Biochemist: What are we starting from, and how does it sit? The target is a class I cytochrome c from Burkholderiales: MKLNILSCAFVLAASGMSGVHAEDTAAMTDFVRGNGCFSCHSATEKIVGPSFQSISSKYAADKDAVPTLAQSIKNGSTGKWGSRVAMPPHQNISNEDLTKLAKWVLSQKP

The starting minibinder is: SERERRIRRQMRALERMYNITLRQLLRLRREVRRERRQGGGGRTQAELAAEDEELTEDIRRFNANPPRQQRIIRAQ

This is the structural model for those sequences.
């Protein structure tokens, strides 16, 4: 018989399921929305800028992806996707939050 | 309340991004169309036509995603 009293105490190990990650993802999605990113980006389809999945795929093997994306979000960017349309800068976002945004974008996999 | 202030900040950010981007799209398409009439300005007619088409598609997709529709999810 399984030791259910001990496995009840080990429910935290089973909670290695990503409940905390899900809450973090929802909070990050609200933060992304609050900064206006969904005006030009969606997870799966191009609007004016590339989808987040396209960005994640382009940078999948780039060891410098996080700082590169963080700099693009902070300073804006042009031409990285073949268009002269510029992503506006977000210079009021802290470096900590820029890093979180970059990581969130990179987590957007098909 | 803090919720109301957060919602107002989000709506201002959405409106700002929308206006900045729409003005940029329209300006760039006007510039491309002017260059096409003037013989290209250093770019080929094929390049200019491709940019005009891309900008026109960008504008169409952007107009289908106005700030009020983005707000619907947050109105929950």
């Amino acid at each position: 018989m399984k030791l259910n009293i001990l496995s009840c105490a080990f429910v935290l190990a089973a909670s290695g399921m990503s409940g905390v990650h899900a809450e973090d993802t929802a909070a990050m999605t609200d933060f992304v929305r609050g900064n206006g990113c969904f005006s030009c980006h969606s997870a799966t389809e191009k609007i004016v800028g590339p989808s987040f999945q396209s960005i994640s795929s382009k940078y999948a093997a780039d060891k410098d992806a996080v700082p590169t994306l963080a700099q693009s979000i902070k300073n804006g960017s042009t031409g990285k996707w073949g268009s002269r349309v510029a992503m506006p800068p977000h210079q009021n976002i802290s470096n900590e939050d820029l890093t979180k945004l970059a990581k969130w974008v990179l987590s957007q996999k098909p | 309340s803090e919720r109301e202030r957060r919602i107002r900040r989000q709506m201002r950010a959405l409106e700002r991004m929308y206006n900045i981007t729409l003005r940029q799209l329209l300006r760039l398409r006007r510039e491309v169309r002017r260059e096409r009439r003037q013989g290209g300005g250093g770019r080929t007619q094929a390049e200019l036509a491709a940019e005009d088409e891309e900008l026109t598609e960008d504008i169409r997709r952007f107009n289908a995603n106005p700030p009020r529709q983005q707000r619907i999810i947050r109105a929950q």

Structural biologist: Two binder helices lie against the target. The first covers target Gly34, Cys40, Val48 and the loop from Arg84 to Pro88. The second meets target Phe38 to Cys40, Lys46 to Val48, and Arg84. All structures and binding effects here are predictions, so experiments might disagree.

Biochemist: Each round builds on the best design so far, the incumbent. What does F62W do?

Structural biologist: Phe62, in the binder's second helix, rests on target Ser39, Cys40 and Val48. The substitution is predicted to weaken binding. No reliable pose emerges; perhaps tryptophan is too bulky.

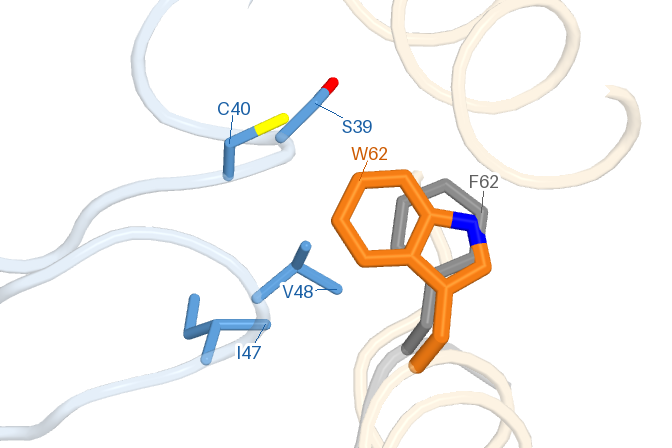
F62W beside target Ser39, Cys40, Ile47 and Val48, with the old side chain gray, the new one orange and target residues blue. The close-ups each come from a single predicted structure, whose polar contacts are dashed; the discussion ignores those that don't recur across predictions.

Biochemist: And V32A?

Structural biologist: Binder Val32, in the first helix, grazes target Arg84. Alanine is predicted to be tolerated. It makes no steady contact and some second-helix contacts change, suggesting valine contributes little. The incumbent stays.

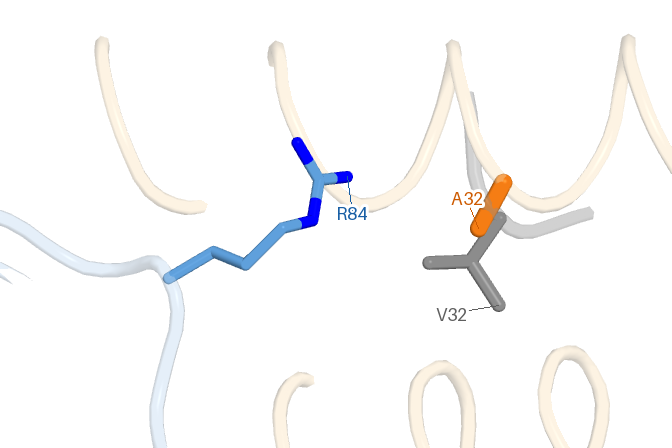
V32A near target Arg84.

Biochemist: What about L55K?

Structural biologist: Leu55, in the binder's second helix, just reaches target Val85. The predicted effect is strongly negative, with no dependable pose. Lysine may be unwelcome beside a nonpolar valine and near the target's positive Arg84.

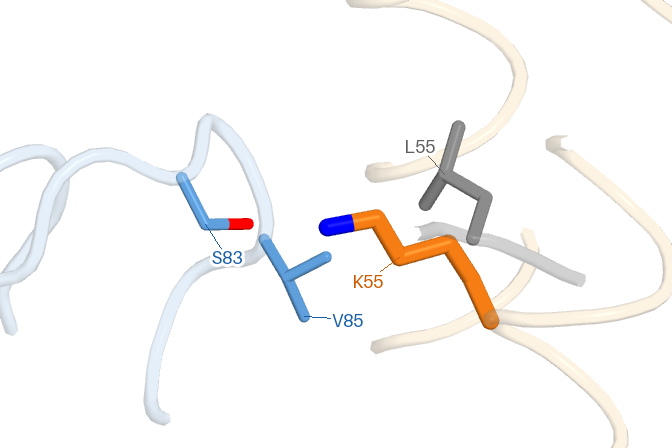
L55K laid onto the earlier pose, with target Ser83 and Val85.

Biochemist: How does R61I fare?

Structural biologist: Binder Arg61 lies against target Lys46 and Ile47 and hydrogen-bonds to their backbones, bringing two positive charges together. Isoleucine is predicted to strengthen binding and joins the incumbent. It only brushes Ile47, while binder Gln10 and Leu14 gain contacts around target Arg33, Phe38 and Ser39. Those gains and reduced repulsion may outweigh the hydrogen bonds lost here and at binder Asn65 and Gln70.

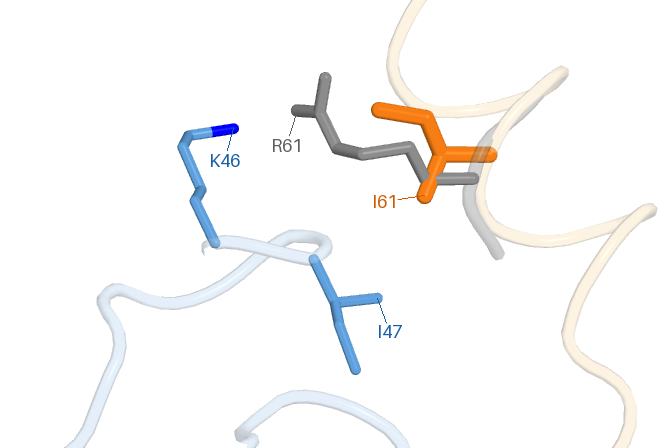
R61I beside target Lys46 and Ile47.

Biochemist: What happens with E31S/E51R?

Structural biologist: Binder Glu31 skims target Arg84, and binder Glu51 forms a salt bridge with it. The pair is predicted to be highly damaging and yields no trustworthy pose. Turning attraction into repulsion is a likely cause, though neither substitution is isolated.

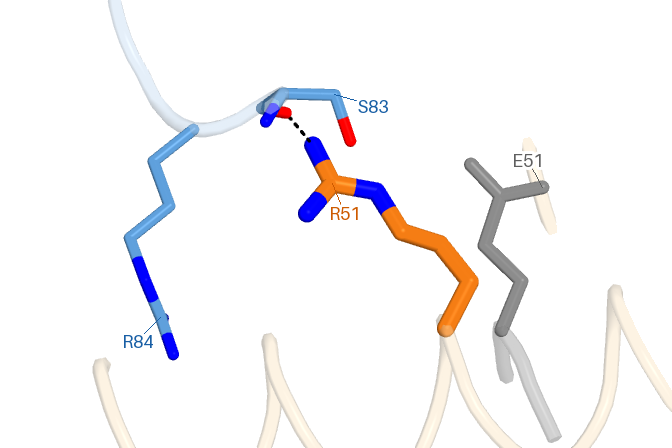
E51R near target Ser83 and Arg84.

Biochemist: And E31D?

Structural biologist: Binder Glu31 has only that glancing contact with target Arg84. Predicted binding is about the same, so glutamate stays. The shorter aspartate keeps the charge without a steady contact, suggesting the touch is dispensable.

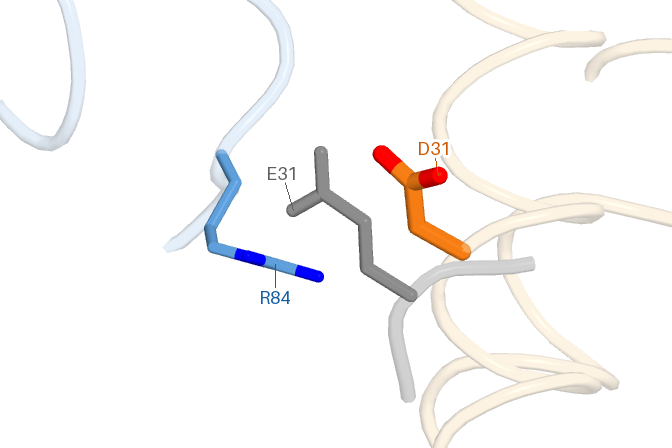
E31D near target Arg84.

Biochemist: What about A75Q?

Structural biologist: Ala75, near the binder's C terminus, has no consistent target contact. The predicted effect is neutral, leaving the incumbent unchanged. Glutamine finds no partner either, which probably explains it.

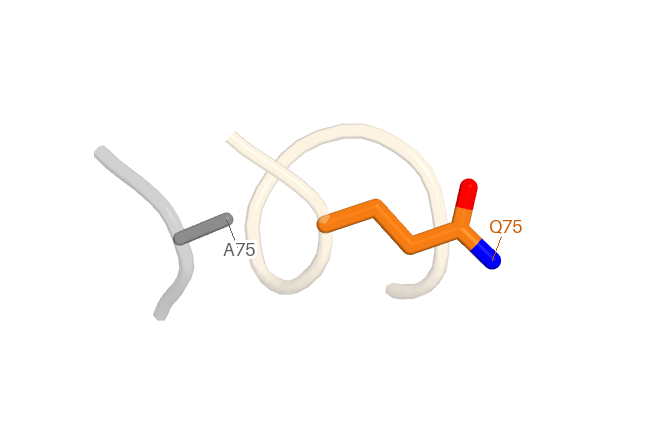
A75Q with the old binder laid onto the new pose and no target residue close enough to draw.

Biochemist: What does Q10K do?

Structural biologist: In the incumbent's first helix, Gln10 hydrogen-bonds to target Asp30 and leans on target Arg33. Lysine is predicted to diminish binding sharply. No reliable pose remains; repulsion from Arg33 may outweigh any attraction to Asp30.

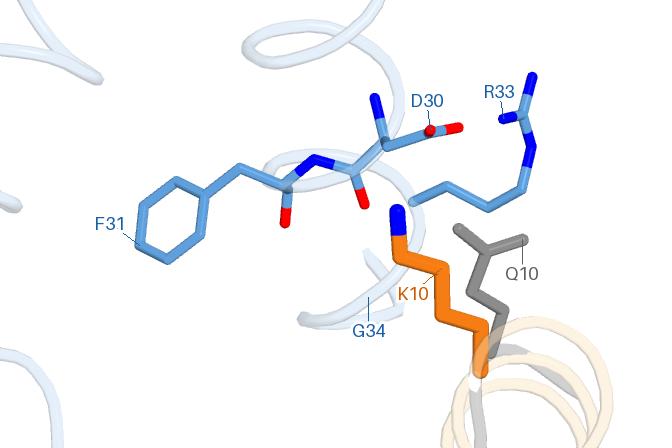
Q10K laid onto the earlier pose, with target Asp30, Phe31, Arg33 and Gly34.

Biochemist: And F62Y?

Structural biologist: Binder Phe62 now sits against target Ser39, Ile47 and Val48. Tyrosine is predicted to weaken binding greatly. Yet it keeps those contacts and adds a hydrogen bond to the Ser39 backbone, so the contacts don't explain the loss. Burying a hydroxyl may cost more than that bond repays.

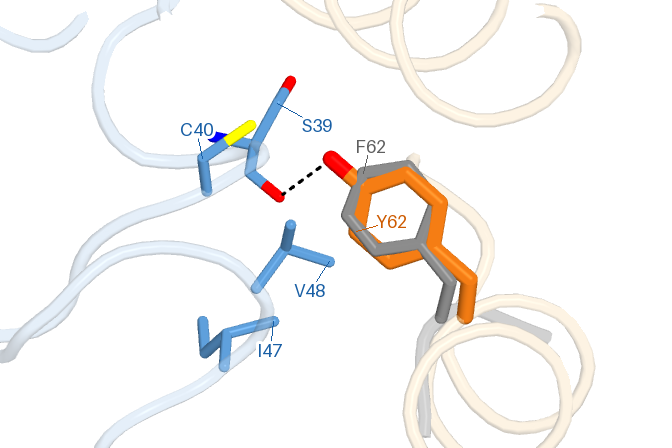
F62Y beside target Ser39, Cys40, Ile47 and Val48.

Biochemist: How about Q10I/Y18H?

Structural biologist: Binder Gln10 engages target Asp30 and Arg33, while binder Tyr18 lightly touches target Ser39. The predicted effect is strongly negative, without a dependable pose. Isoleucine's side chain cannot hydrogen-bond to Asp30, which may matter, but histidine could also be responsible.

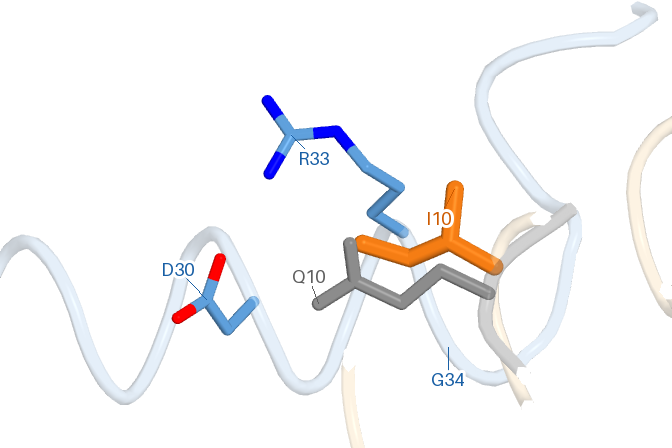
Q10I laid onto the earlier pose, with target Asp30, Arg33 and Gly34.

Biochemist: What happens with L28I?

Structural biologist: Leu28, in the binder's first helix, nestles against target Arg84 and Val85. Isoleucine is predicted to be very damaging. Both contacts persist and binder Glu35 gains a salt bridge to Arg84, so the contacts offer no explanation. Branching next to the backbone might suit this helical position poorly.

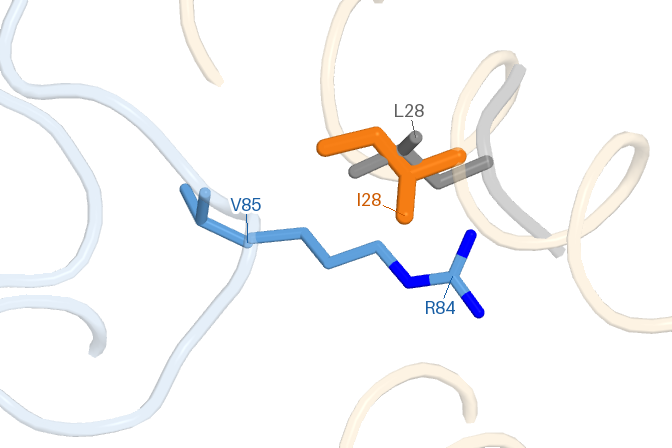
L28I beside target Arg84 and Val85.

Biochemist: And F62M?

Structural biologist: This replaces the binder's ring lying on target Ser39, Ile47 and Val48, and is predicted to diminish binding. Methionine retains only the Val48 contact, and its flexible chain may be costly to hold still.

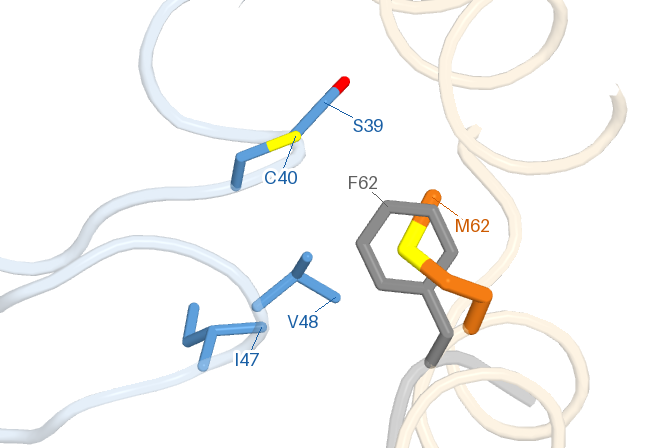
F62M beside target Ser39, Cys40, Ile47 and Val48.

Biochemist: And F62L?

Structural biologist: Binder Phe62 again starts against target Ser39, Ile47 and Val48. Leucine is predicted to boost binding and enters the incumbent. Like methionine, it touches only Val48, so contacts alone can't separate them. A compact, less flexible nonpolar side chain may fit better than methionine or the aromatic rings.

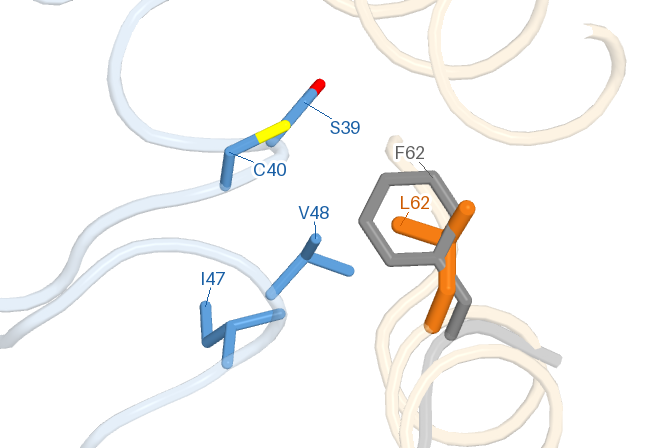
F62L beside target Ser39, Cys40, Ile47 and Val48.

Biochemist: What does I61R/R74L do?

Structural biologist: Binder Ile61 now rests on target Ile47, while Arg74, further along the same helix, has no steady partner. The pair is predicted to be advantageous, and both carry forward. Restored Arg61 hydrogen-bonds to the Ile47 backbone, though it again approaches target Lys46. Binder Leu74 and Leu14 meet target Arg33, and binder Ala13 meets target Gly34. Leucine may suit Arg33's surroundings better than another positive charge, but neither substitution can be credited alone.

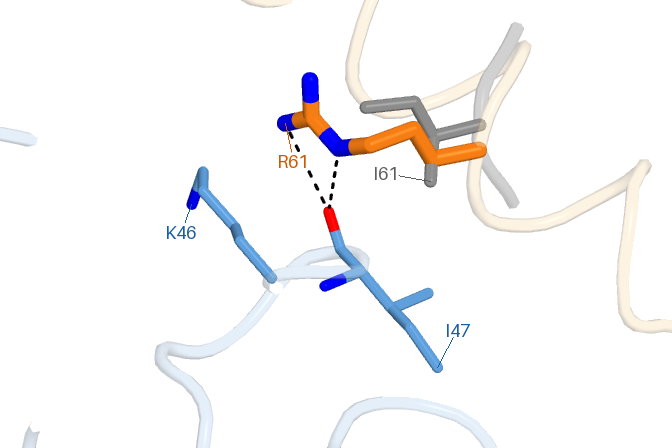
I61R beside target Lys46 and Ile47.

Biochemist: How about L25I?

Structural biologist: Leu25, in the binder's first helix, covers target Val48 and Val85. The swap is predicted to be tolerated, and the incumbent stands. Isoleucine reaches both valines, so either nonpolar shape seems adequate.

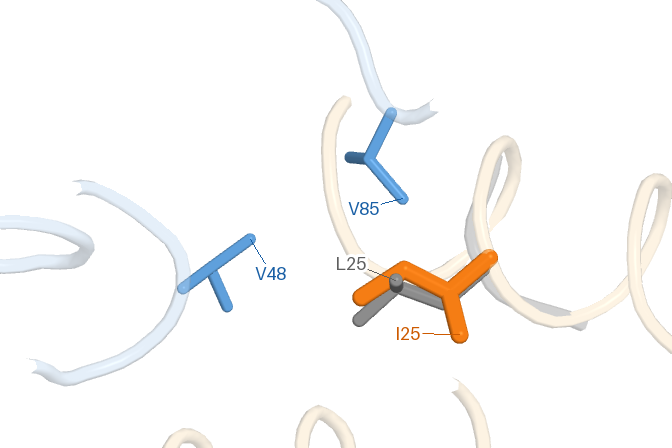
L25I beside target Val48 and Val85.

Biochemist: And E4M/V32T?

Structural biologist: Binder Glu4 lacks a steady contact, and binder Val32 brushes target Arg84. Predicted binding hardly changes, so neither substitution is kept. Methionine finds no partner and threonine still grazes Arg84, consistent with peripheral positions.

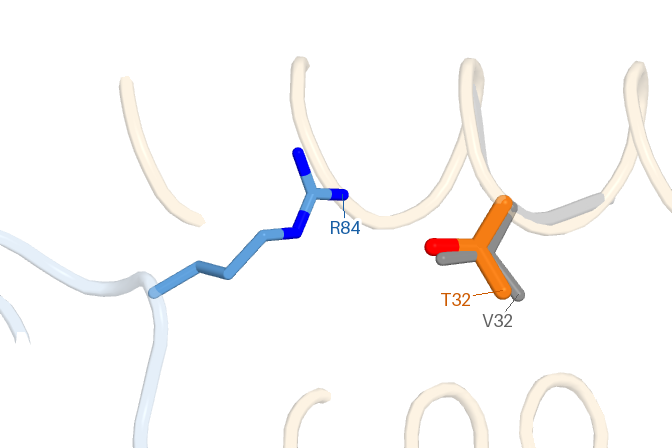
V32T near target Arg84.

Biochemist: What about P66L?

Structural biologist: Pro66 lies within the binder's second helix, without a stable target contact. The predicted effect is positive, making this the incumbent. Leucine has no steady contact either, but binder Asn65 gains hydrogen bonds to the backbones of target Phe38 and Ser39, and the backbone of binder Tyr18 bonds to Ser39. Binder Leu14 loses some packing. Proline disrupts helices, so removing it may position Asn65 better.

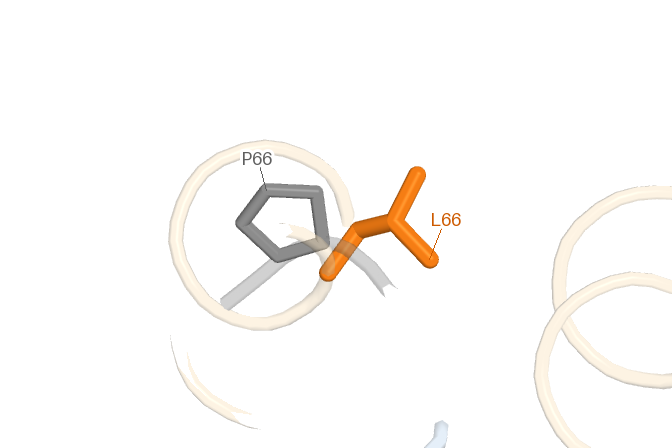
P66L, with no target residue close enough to draw.

Biochemist: How does M17Q fare?

Structural biologist: Met17, in the binder's first helix, lies against target Gly36 and Pro88. The predicted effect is neutral, and methionine stays. Glutamine keeps only Gly36, suggesting this position's contact with Pro88 is expendable.

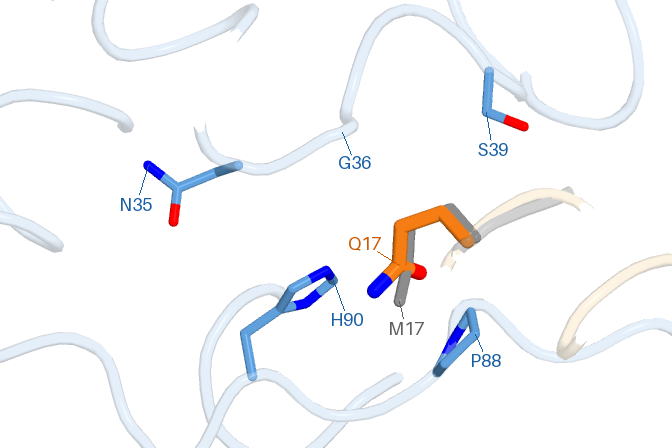
M17Q near target Asn35, Gly36, Ser39, Pro88 and His90.

Biochemist: Which design is best overall?

Structural biologist: The one carrying F62L/P66L/R74L, with Arg61 restored. It has a confidently modelled interface and is predicted to bind far better than the start: SERERRIRRQMRALERMYNITLRQLLRLRREVRRERRQGGGGRTQAELAAEDEELTEDIRRLNANLPRQQRIILAQ

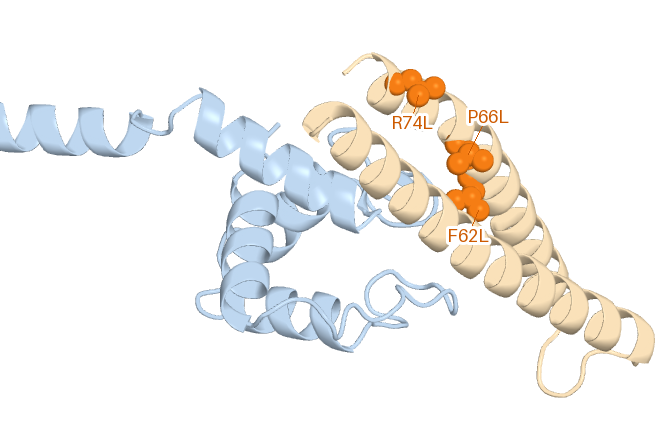
The final complex, with the target pale blue, the binder pale orange and side chains that differ from the start as orange spheres.

Biochemist: So what does this target want from a binder?

Structural biologist: The predictions favor nonpolar packing on target Val48 and Val85, supplied by binder positions 25, 28 and 62. Position 25 accepts leucine or isoleucine, 28 strongly prefers leucine to isoleucine, and 62 does best with leucine.

Around that center, they favor keeping polar partners: binder Gln10 by target Arg33, binder Glu51 opposite target Arg84, and binder Asn65 on the backbone of target Phe38 and Ser39. Binder Gln24 bonds to target Ala86 and binder Asp58 pairs with target Lys46, though these two, like Asn65, are never varied. Leucine is favored over proline at binder position 66, while Leu74 is supported only together with Arg61.

The predictions disfavor lysine at binder positions 10 and 55, probably arginine at 51, and tryptophan, tyrosine or methionine at 62. Near this target's arginines, added positive charge looks risky, and extra contacts alone don't ensure stronger predicted binding.